Client: The target is a bacterial GIY-YIG nuclease family protein: MSSSTPARTRAEQKRQYREQPRQAGIYLIRNTVSGKLLLGSSMNLHGPLNRHRFMLSIGAHPNRALQDDWRRLGPDAFEFTVAEVVTPQDEEAGPHEDELWLLEQVWIERTSPFGERGYNLHPRIRDA

The starting nanobody, numbered sequentially along its chain, is: EVQLVESGGGLVQAGGSLRLSCVASGILVRDHNLAWYRQPPGNERDWVATIYEDFTKYADSVKGRFTVSRDNAKNTLYLQMNSLEPEDTATYYCWDVDDDIWGQGTLVTVSS

Modelled complex:
């Protein structure tokens, strides 16, 4: 379900709580015209994709290069995808923040989402 | 579990003021991107205002009249609405953008 601007109905909200387990993983926002990427990670994947889409839609995204390209190219030029979901080593415990951090480093290495290749400014050390 | 509960809606005369509250649980309002939306009768929800860290932004239709703020000690998001017009009549919702969780809404009716 898209959460860009419309609010969900009461029934949709109840169903979403029951049917959307927390998923940790890596997401990508790809500028399909330039090929530039924004790479991120989250312990709850559906949240940050909504946040990015929302902030871009109101002209308030803190990543200025991404916001500028969004304004110039329009929302249809961008793809929001889940790149990989963390597979926890202990299914009963669920994903661990250390597992997510390691997966993020792997994806950063693969994609180098900096400079001309992307919107990431510098790898940030995660508090974990 | 994240929950947001709006309050403070009611009937107010045009030109009047009203303050809406959104009490949060399961998150700290200081750490989250939060927004106000409104749904006029028979229409879709429209964005009103956003607060995140030191950043605020407003829809053009409410700029200068509405102020979003928060009280971290009470874990509450506020929307101060001044110079209300009949076109501001709507159900107002708060939204935790980061968790994609909406409150139940509070009705504001502005009479002419």
């Amino acid at each position: 379900m898209s959460s860009s601007t419309p609010a969900r109905t009461r029934a949709e909200q109840k169903r979403q709580y029951r049917e959307q387990p927390r998923q940790a993983g890596i997401y990508l926002i790809r500028n399909t015209v330039s090929g530039k990427l924004l790479l991120g990670s989250s312990m709850n994947l559906h949240g940050p994709l909504n946040r990015h889409r929302f902030m871009l839609s109101i002209g308030a995204h803190p990543n200025r290069a991404l916001q500028d390209d969004w304004r110039r190219l329009g929302p249809d030029a961008f793809e929001f995808t889940v790149a990989e979901v963390v597979t926890p080593q202990d299914e009963e415990a669920g994903p661990h923040e250390d597992e997510l951090w390691l997966l993020e480093q792997v994806w950063i290495e693969r994609t180098s989402p900096f400079g001309e290749r992307g919107y990431n400014l510098h790898p940030r050390i995660r508090d974990a | 579990e994240v929950q947001l509960v709006e309050s403070g809606g009611g009937l107010v005369q045009a030109g009047g003021s009203l303050r809406l509250s959104c009490v949060a649980s399961g998150i700290l309002v200081r750490d989250h991107n939060l927004a106000w939306y409104r749904q006029p009768p028979g229409n879709e929800r429209d964005w009103v205002a956003t607060i995140y860290e030191d950043f605020t932004k407003y829809a053009d239709s409410v700029k200068g009249r509405f102020t979003v703020s928060r009280d971290n000690a009470k874990n509450t998001l506020y929307l101060q609405m001044n110079s209300l017009e009949p076109e501001d009549t709507a159900t107002y919702y708060c939204w935790d953008v980061d968790d994609d969780i909406w409150g139940q809404g509070t009705l504001v009716t502005v009479s002419s």

Consultant: All structures and binding effects here are computed predictions, not measurements.

Client: In the binder's CDR3, V97 rests against target R51 and F54, while D100 touches target N50, hydrogen-bonds to S3 and salt-bridges to R8. Does V97->G/D100->N weaken the interaction?

Consultant: Yes, the predicted interaction weakens sharply, and no reliable pose emerges. Glycine removes a hydrophobic side chain and asparagine removes a charge; either could matter.

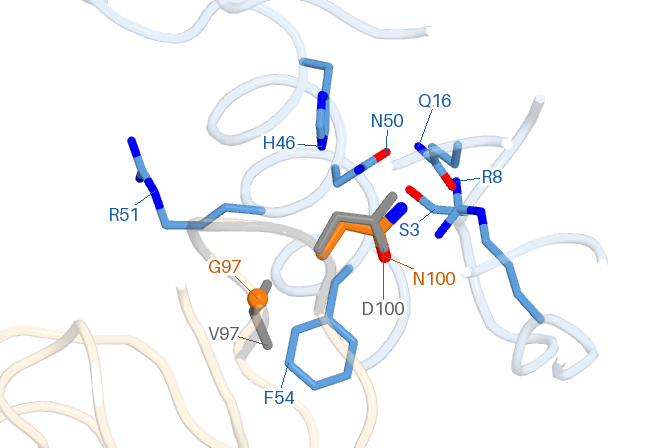
V97->G/D100->N on the parent's pose near target R8, R51 and F54, with old side chains gray, new ones orange and target residues blue. Only one of the repeated predictions is pictured each time, with dashes for its possible hydrogen bonds; a bond that most other predictions lack is treated as absent in the text.

Client: Binder F55, in CDR2, lies against target M55 and A60. Is F55->L/V97->T likely to hurt?

Consultant: Yes, it likely hurts, and the model cannot place the binder with confidence. Threonine keeps valine's shape but brings a hydroxyl near target F54, while leucine offers less surface than phenylalanine.

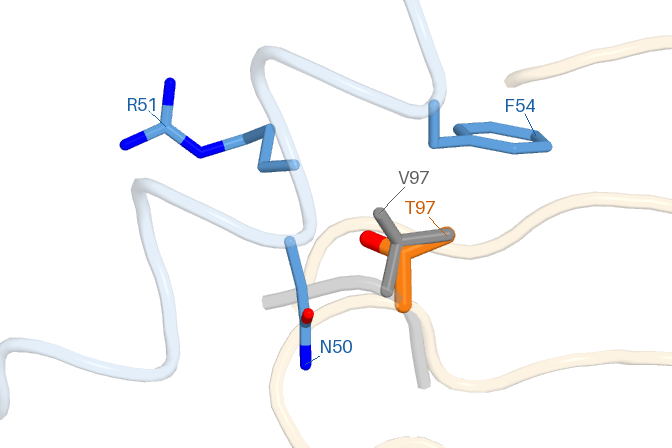
V97->T beside target N50, R51 and F54.

Client: Binder I101, next to D100, has no steady target contact. What does D100->F/I101->D do to binding?

Consultant: It weakens predicted binding and leaves the pose uncertain. An acid one position along may be unable to replace the salt bridge to target R8.

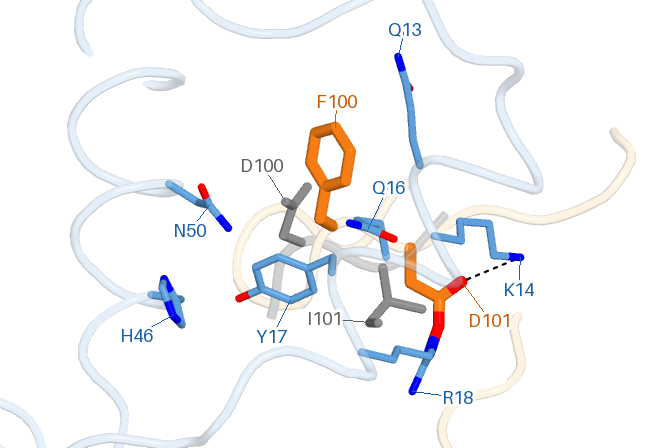
D100->F/I101->D near target Y17, H46 and N50.

Client: Should V97->A alone, beside target R51 and F54, be avoided?

Consultant: Yes, predicted binding drops steeply, with no dependable pose. This isolates the valine: alanine is probably too small to fill the space against those residues.

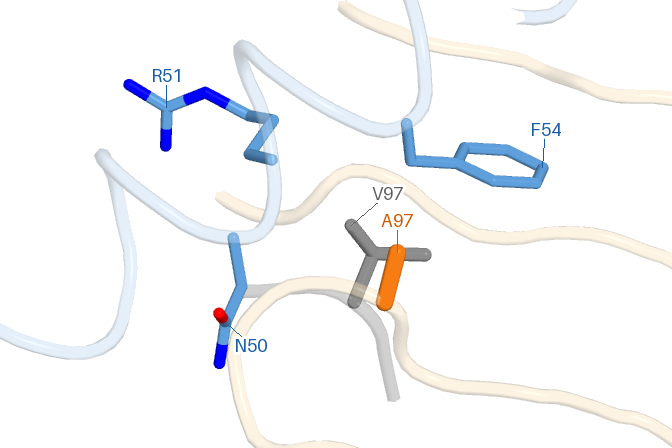
V97->A beside target N50, R51 and F54.

Client: Binder R30, in CDR1, makes no consistent contact. Does R30->E weaken the interaction?

Consultant: No, the predicted interaction tightens greatly. The pose shifts, and E30 forms a salt bridge with target R10. That helix also carries K14 and R18, so an acid plausibly suits it better than another positive charge. This becomes the parent.

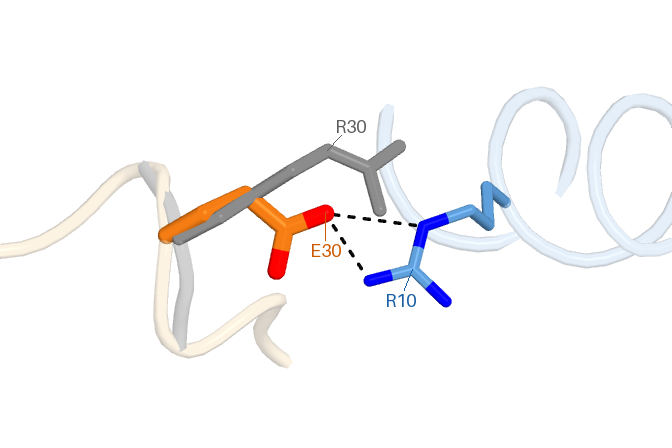
R30->E near target R10, with the old binder laid onto the new pose.

Client: Binder K57, in CDR2, touches target I58 and A60, and V97 now also has a backbone hydrogen bond to target N50. Is K57->D/V97->M likely to hurt?

Consultant: Yes, it likely hurts badly, and no clear pose remains. Methionine may be too long for valine's space, or aspartate too polar for its hydrophobic neighbours.

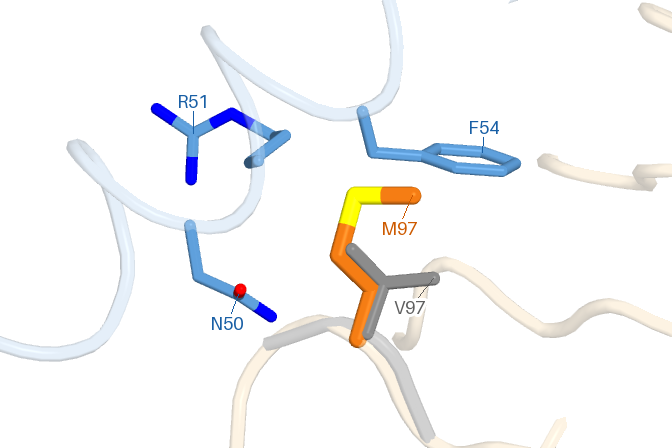
V97->M on the parent's pose, near target N50, R51 and F54.

Client: In this parent, binder D31 salt-bridges to target K14, and D100 touches target N50. What does D31->Y/D100->E do?

Consultant: It strengthens predicted binding, and both swaps carry forward. Y31 lies against target Y17, and E100 still meets N50. Binder L28 and H32 also gain contacts with Y17, and binder N33 with target R51, although binder W95 loses its contacts and V97 its backbone bond. CDR1 gathering around an aromatic ring may outweigh the lost salt bridge, but neither swap is isolated.

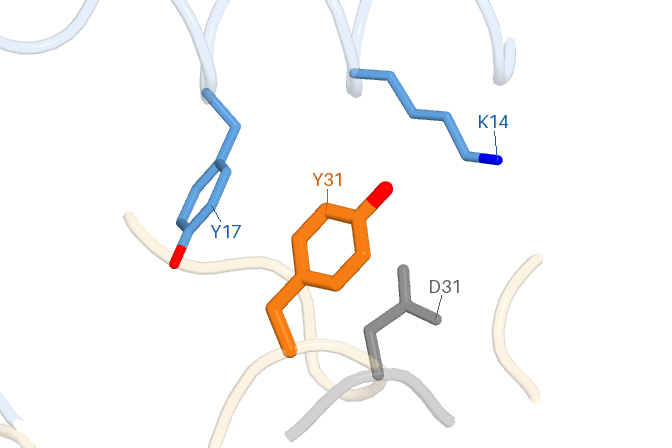
D31->Y beside target K14 and Y17.

Client: Binder D98 touches target G47, salt-bridges to R51 and makes a backbone hydrogen bond with N50, which binder E100 also touches. Should D98->Y/E100->L be avoided?

Consultant: Yes, predicted binding falls heavily and the pose becomes unreliable. Stripping acids from a loop that faces arginine is the likely cost.

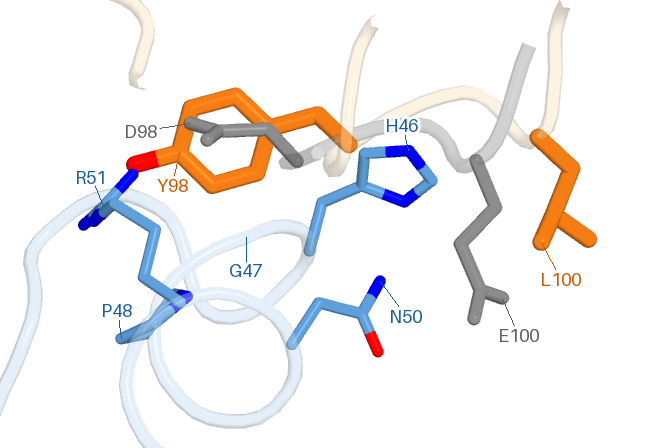
D98->Y/E100->L on the parent's pose, near target G47, N50 and R51.

Client: Binder L28 nestles against target Q13, K14 and Y17, and binder T50 against target F54. Does L28->G/T50->L weaken the interaction?

Consultant: Yes, severely in the prediction, which finds no settled pose. Glycine gives up leucine's contact with the helix, while the bulkier residue at 50 may crowd F54.

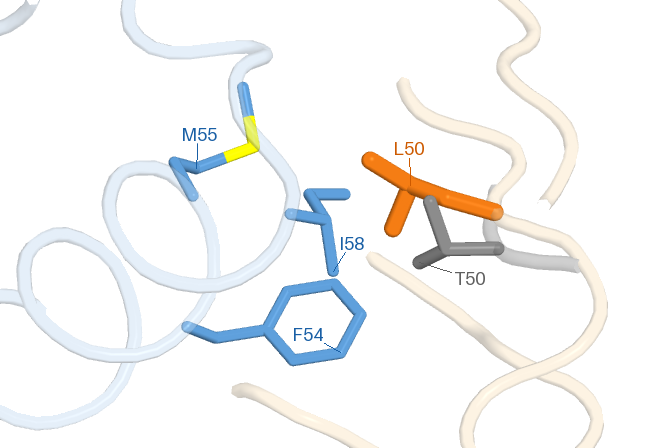
T50->L near target F54, M55 and I58.

Client: Binder I27 only grazes target Y17, while binder H32 lies against it and hydrogen-bonds to it. Is I27->Y/H32->L likely to hurt?

Consultant: Yes, it likely hurts a great deal, leaving no trustworthy pose. Leucine's side chain cannot make that hydrogen bond, and the added tyrosine may also disturb the loop.

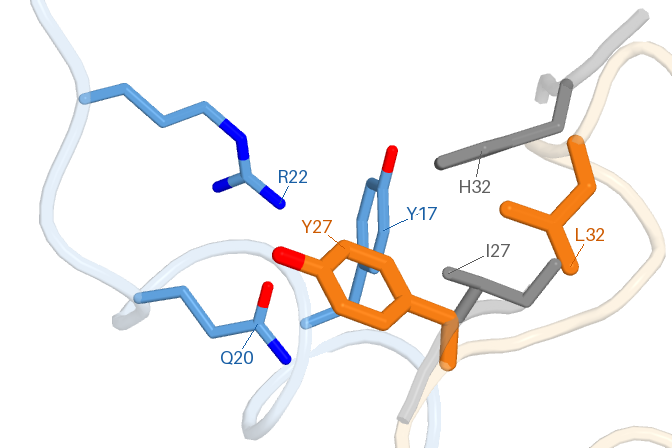
I27->Y/H32->L on the parent's pose, near target Y17, Q20 and R22.

Client: Binder A35 sits against target F54. What does L28->G/A35->D do?

Consultant: It greatly weakens predicted binding, with the placement again in doubt. Aspartate would put a charge against a hydrophobic ring. Both rounds with L28->G fare badly, but each includes another plausible culprit.

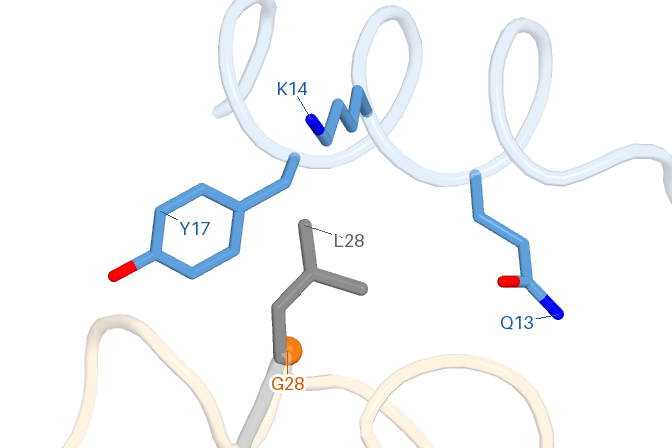
L28->G on the parent's pose, near target Q13, K14 and Y17.

Client: Binder V97 still meets target R51 and F54, and E100 meets target N50. Should V97->A/E100->D be avoided?

Consultant: Yes, predicted binding drops substantially, though a pose survives. A97 keeps F54 but loses R51, and D100 hardly reaches N50. Binder W95 regains target F54, and binder K57 trades target A60 for a hydrogen bond to the I58 backbone. The earlier alanine result suggests valine's loss matters here too.

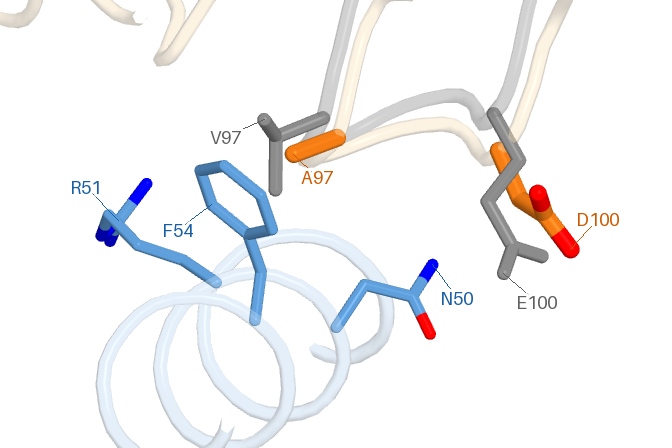
V97->A/E100->D near target N50, R51 and F54.

Client: Binder Y52, in CDR2, contacts target M55 and hydrogen-bonds to R51. Does Y52->V/E100->S weaken the interaction?

Consultant: Yes, the predicted interaction weakens. S100 hydrogen-bonds to target N50, but V52 only brushes target R51, F54 and M55. Binder N33 and F55 also lose contacts. Valine probably lacks tyrosine's reach, though the missing acid could contribute.

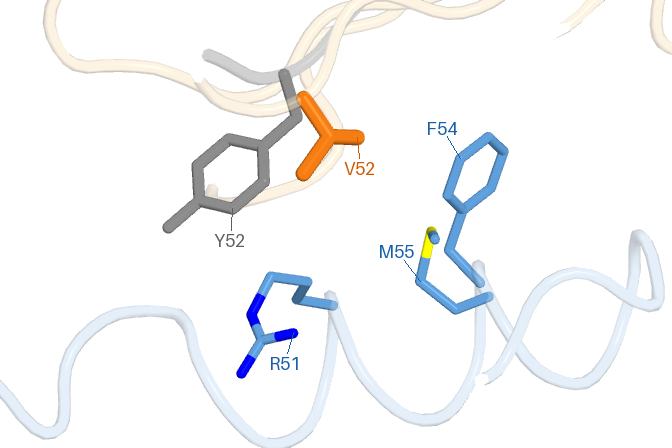
Y52->V near target R51, F54 and M55.

Client: Binder F55 contacts target M55 and A60, and binder K57 touches A60. Is F55->Y/K57->F likely to hurt?

Consultant: No, the interaction probably stays about the same, so the parent stands. F57 takes over M55 and A60, while Y55 has no steady partner. Binder E100 gains a salt bridge to target R53, and binder Y52 and W95 reach target F54, but N33's contacts and Y52's hydrogen bond disappear. Gains and losses seem to cancel.

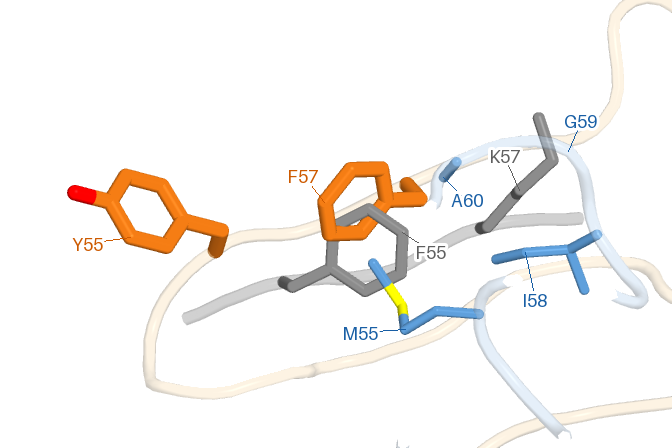
F55->Y/K57->F near target M55, I58 and A60.

Client: What does D98->S alone do, at the position facing target G47, N50 and R51?

Consultant: It weakens predicted binding drastically, and no convincing pose forms. Serine is small and polar but uncharged, which points to the R51 salt bridge as an anchor. That fits the earlier tyrosine result too.

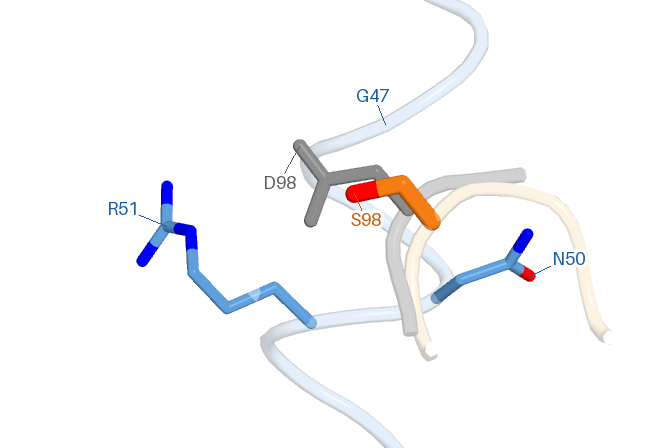
D98->S beside target G47, N50 and R51.

Client: Binder N33 touches target R51 and F54, and K57 still touches target A60. Should N33->I/K57->F be avoided?

Consultant: No, it boosts predicted binding and becomes the parent. I33 keeps both neighbours, and F57 covers target M55 and A60 in place of binder F55. Binder Y31 gains hydrogen bonds to target R18 and, through the backbone, R51. Binder E100 salt-bridges to target R53, while binder Y52 loses its hydrogen bond. Isoleucine plausibly suits F54 better than asparagine. K57->F was also in a neutral pair, which hints at I33 without isolating it.

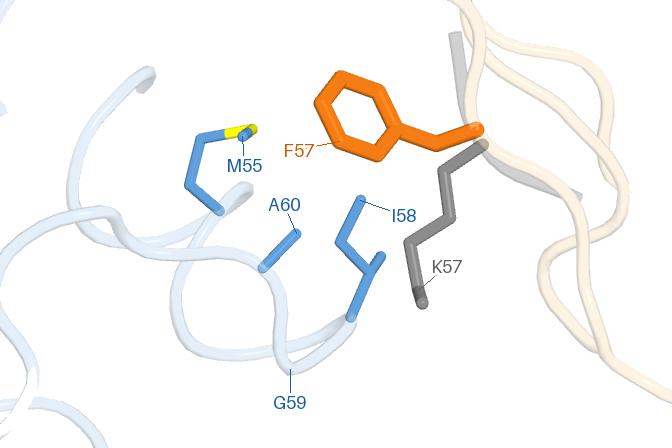
K57->F near target M55, I58 and A60.

Client: Does I33->E, against target R51 and F54, weaken the interaction?

Consultant: Yes, the predicted loss is large, and the pose is no longer dependable. An acid might seem a match for R51, but it would probably be partly buried beside F54. Neutral asparagine and isoleucine are both accommodated there.

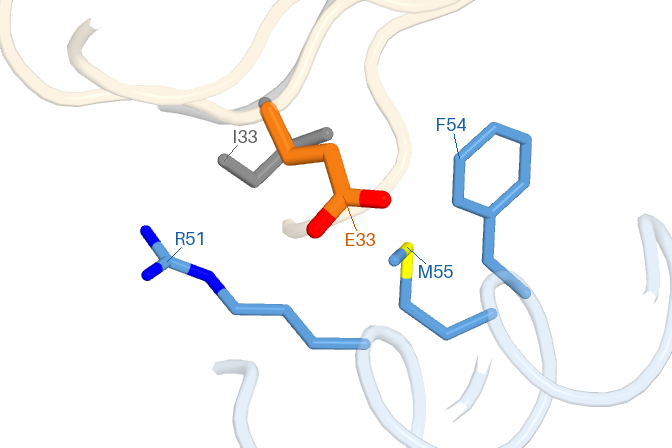
I33->E on the parent's pose, near target R51, F54 and M55.

Client: Binder Y52 now contacts just target M55, while E100 touches target N50 and pairs with R53. Is Y52->W/E100->D likely to hurt?

Consultant: Yes, it likely hurts. W52 keeps M55, but D100 loses the salt bridge and scarcely meets N50. Binder V97 loses target R51, although W95 gains target F54. Aspartate may be too short, though tryptophan's bulk could share the blame.

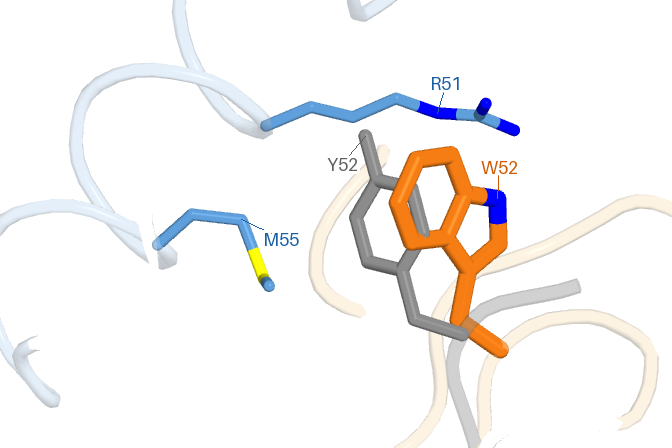
Y52->W beside target R51 and M55.

Client: Which design comes out best overall?

Consultant: The one carrying R30->E/D31->Y/N33->I/K57->F/D100->E. It is predicted to bind far better than the start, with a confidently modelled interface.

Its sequence is: EVQLVESGGGLVQAGGSLRLSCVASGILVEYHILAWYRQPPGNERDWVATIYEDFTFYADSVKGRFTVSRDNAKNTLYLQMNSLEPEDTATYYCWDVDDEIWGQGTLVTVSS

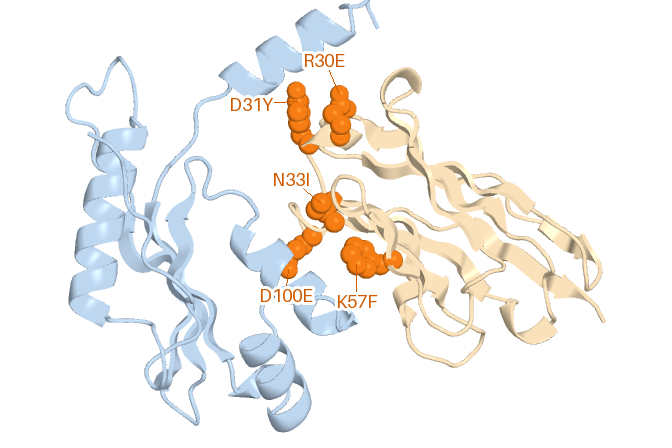
The final complex, with the target pale blue, the binder pale orange and side chains that differ from the start as orange spheres.

Client: What does this target want from a binder?

Consultant: The predictions favor a snug, uncharged centre with acids around it. Target F54 is that centre, surrounded by binder I33, A35, Y37, W47, T50 and V97. Valine suits 97: every variant replacing it fares worse, including alanine alone.

Around the centre, they favor binder E30 for target R10 and D98 for target R51, both supported by single swaps. Glutamate at 100 reaches target R53, though that preference rests on paired swaps. So does the case for binder L28, Y31 and H32 around target Y17, and for the aromatic Y52 and F57 against target M55.

They argue against arginine at binder position 30, removing the charge at 98, shrinking 97, or putting an acid at 33, and perhaps 35, where it would face the ring of target F54.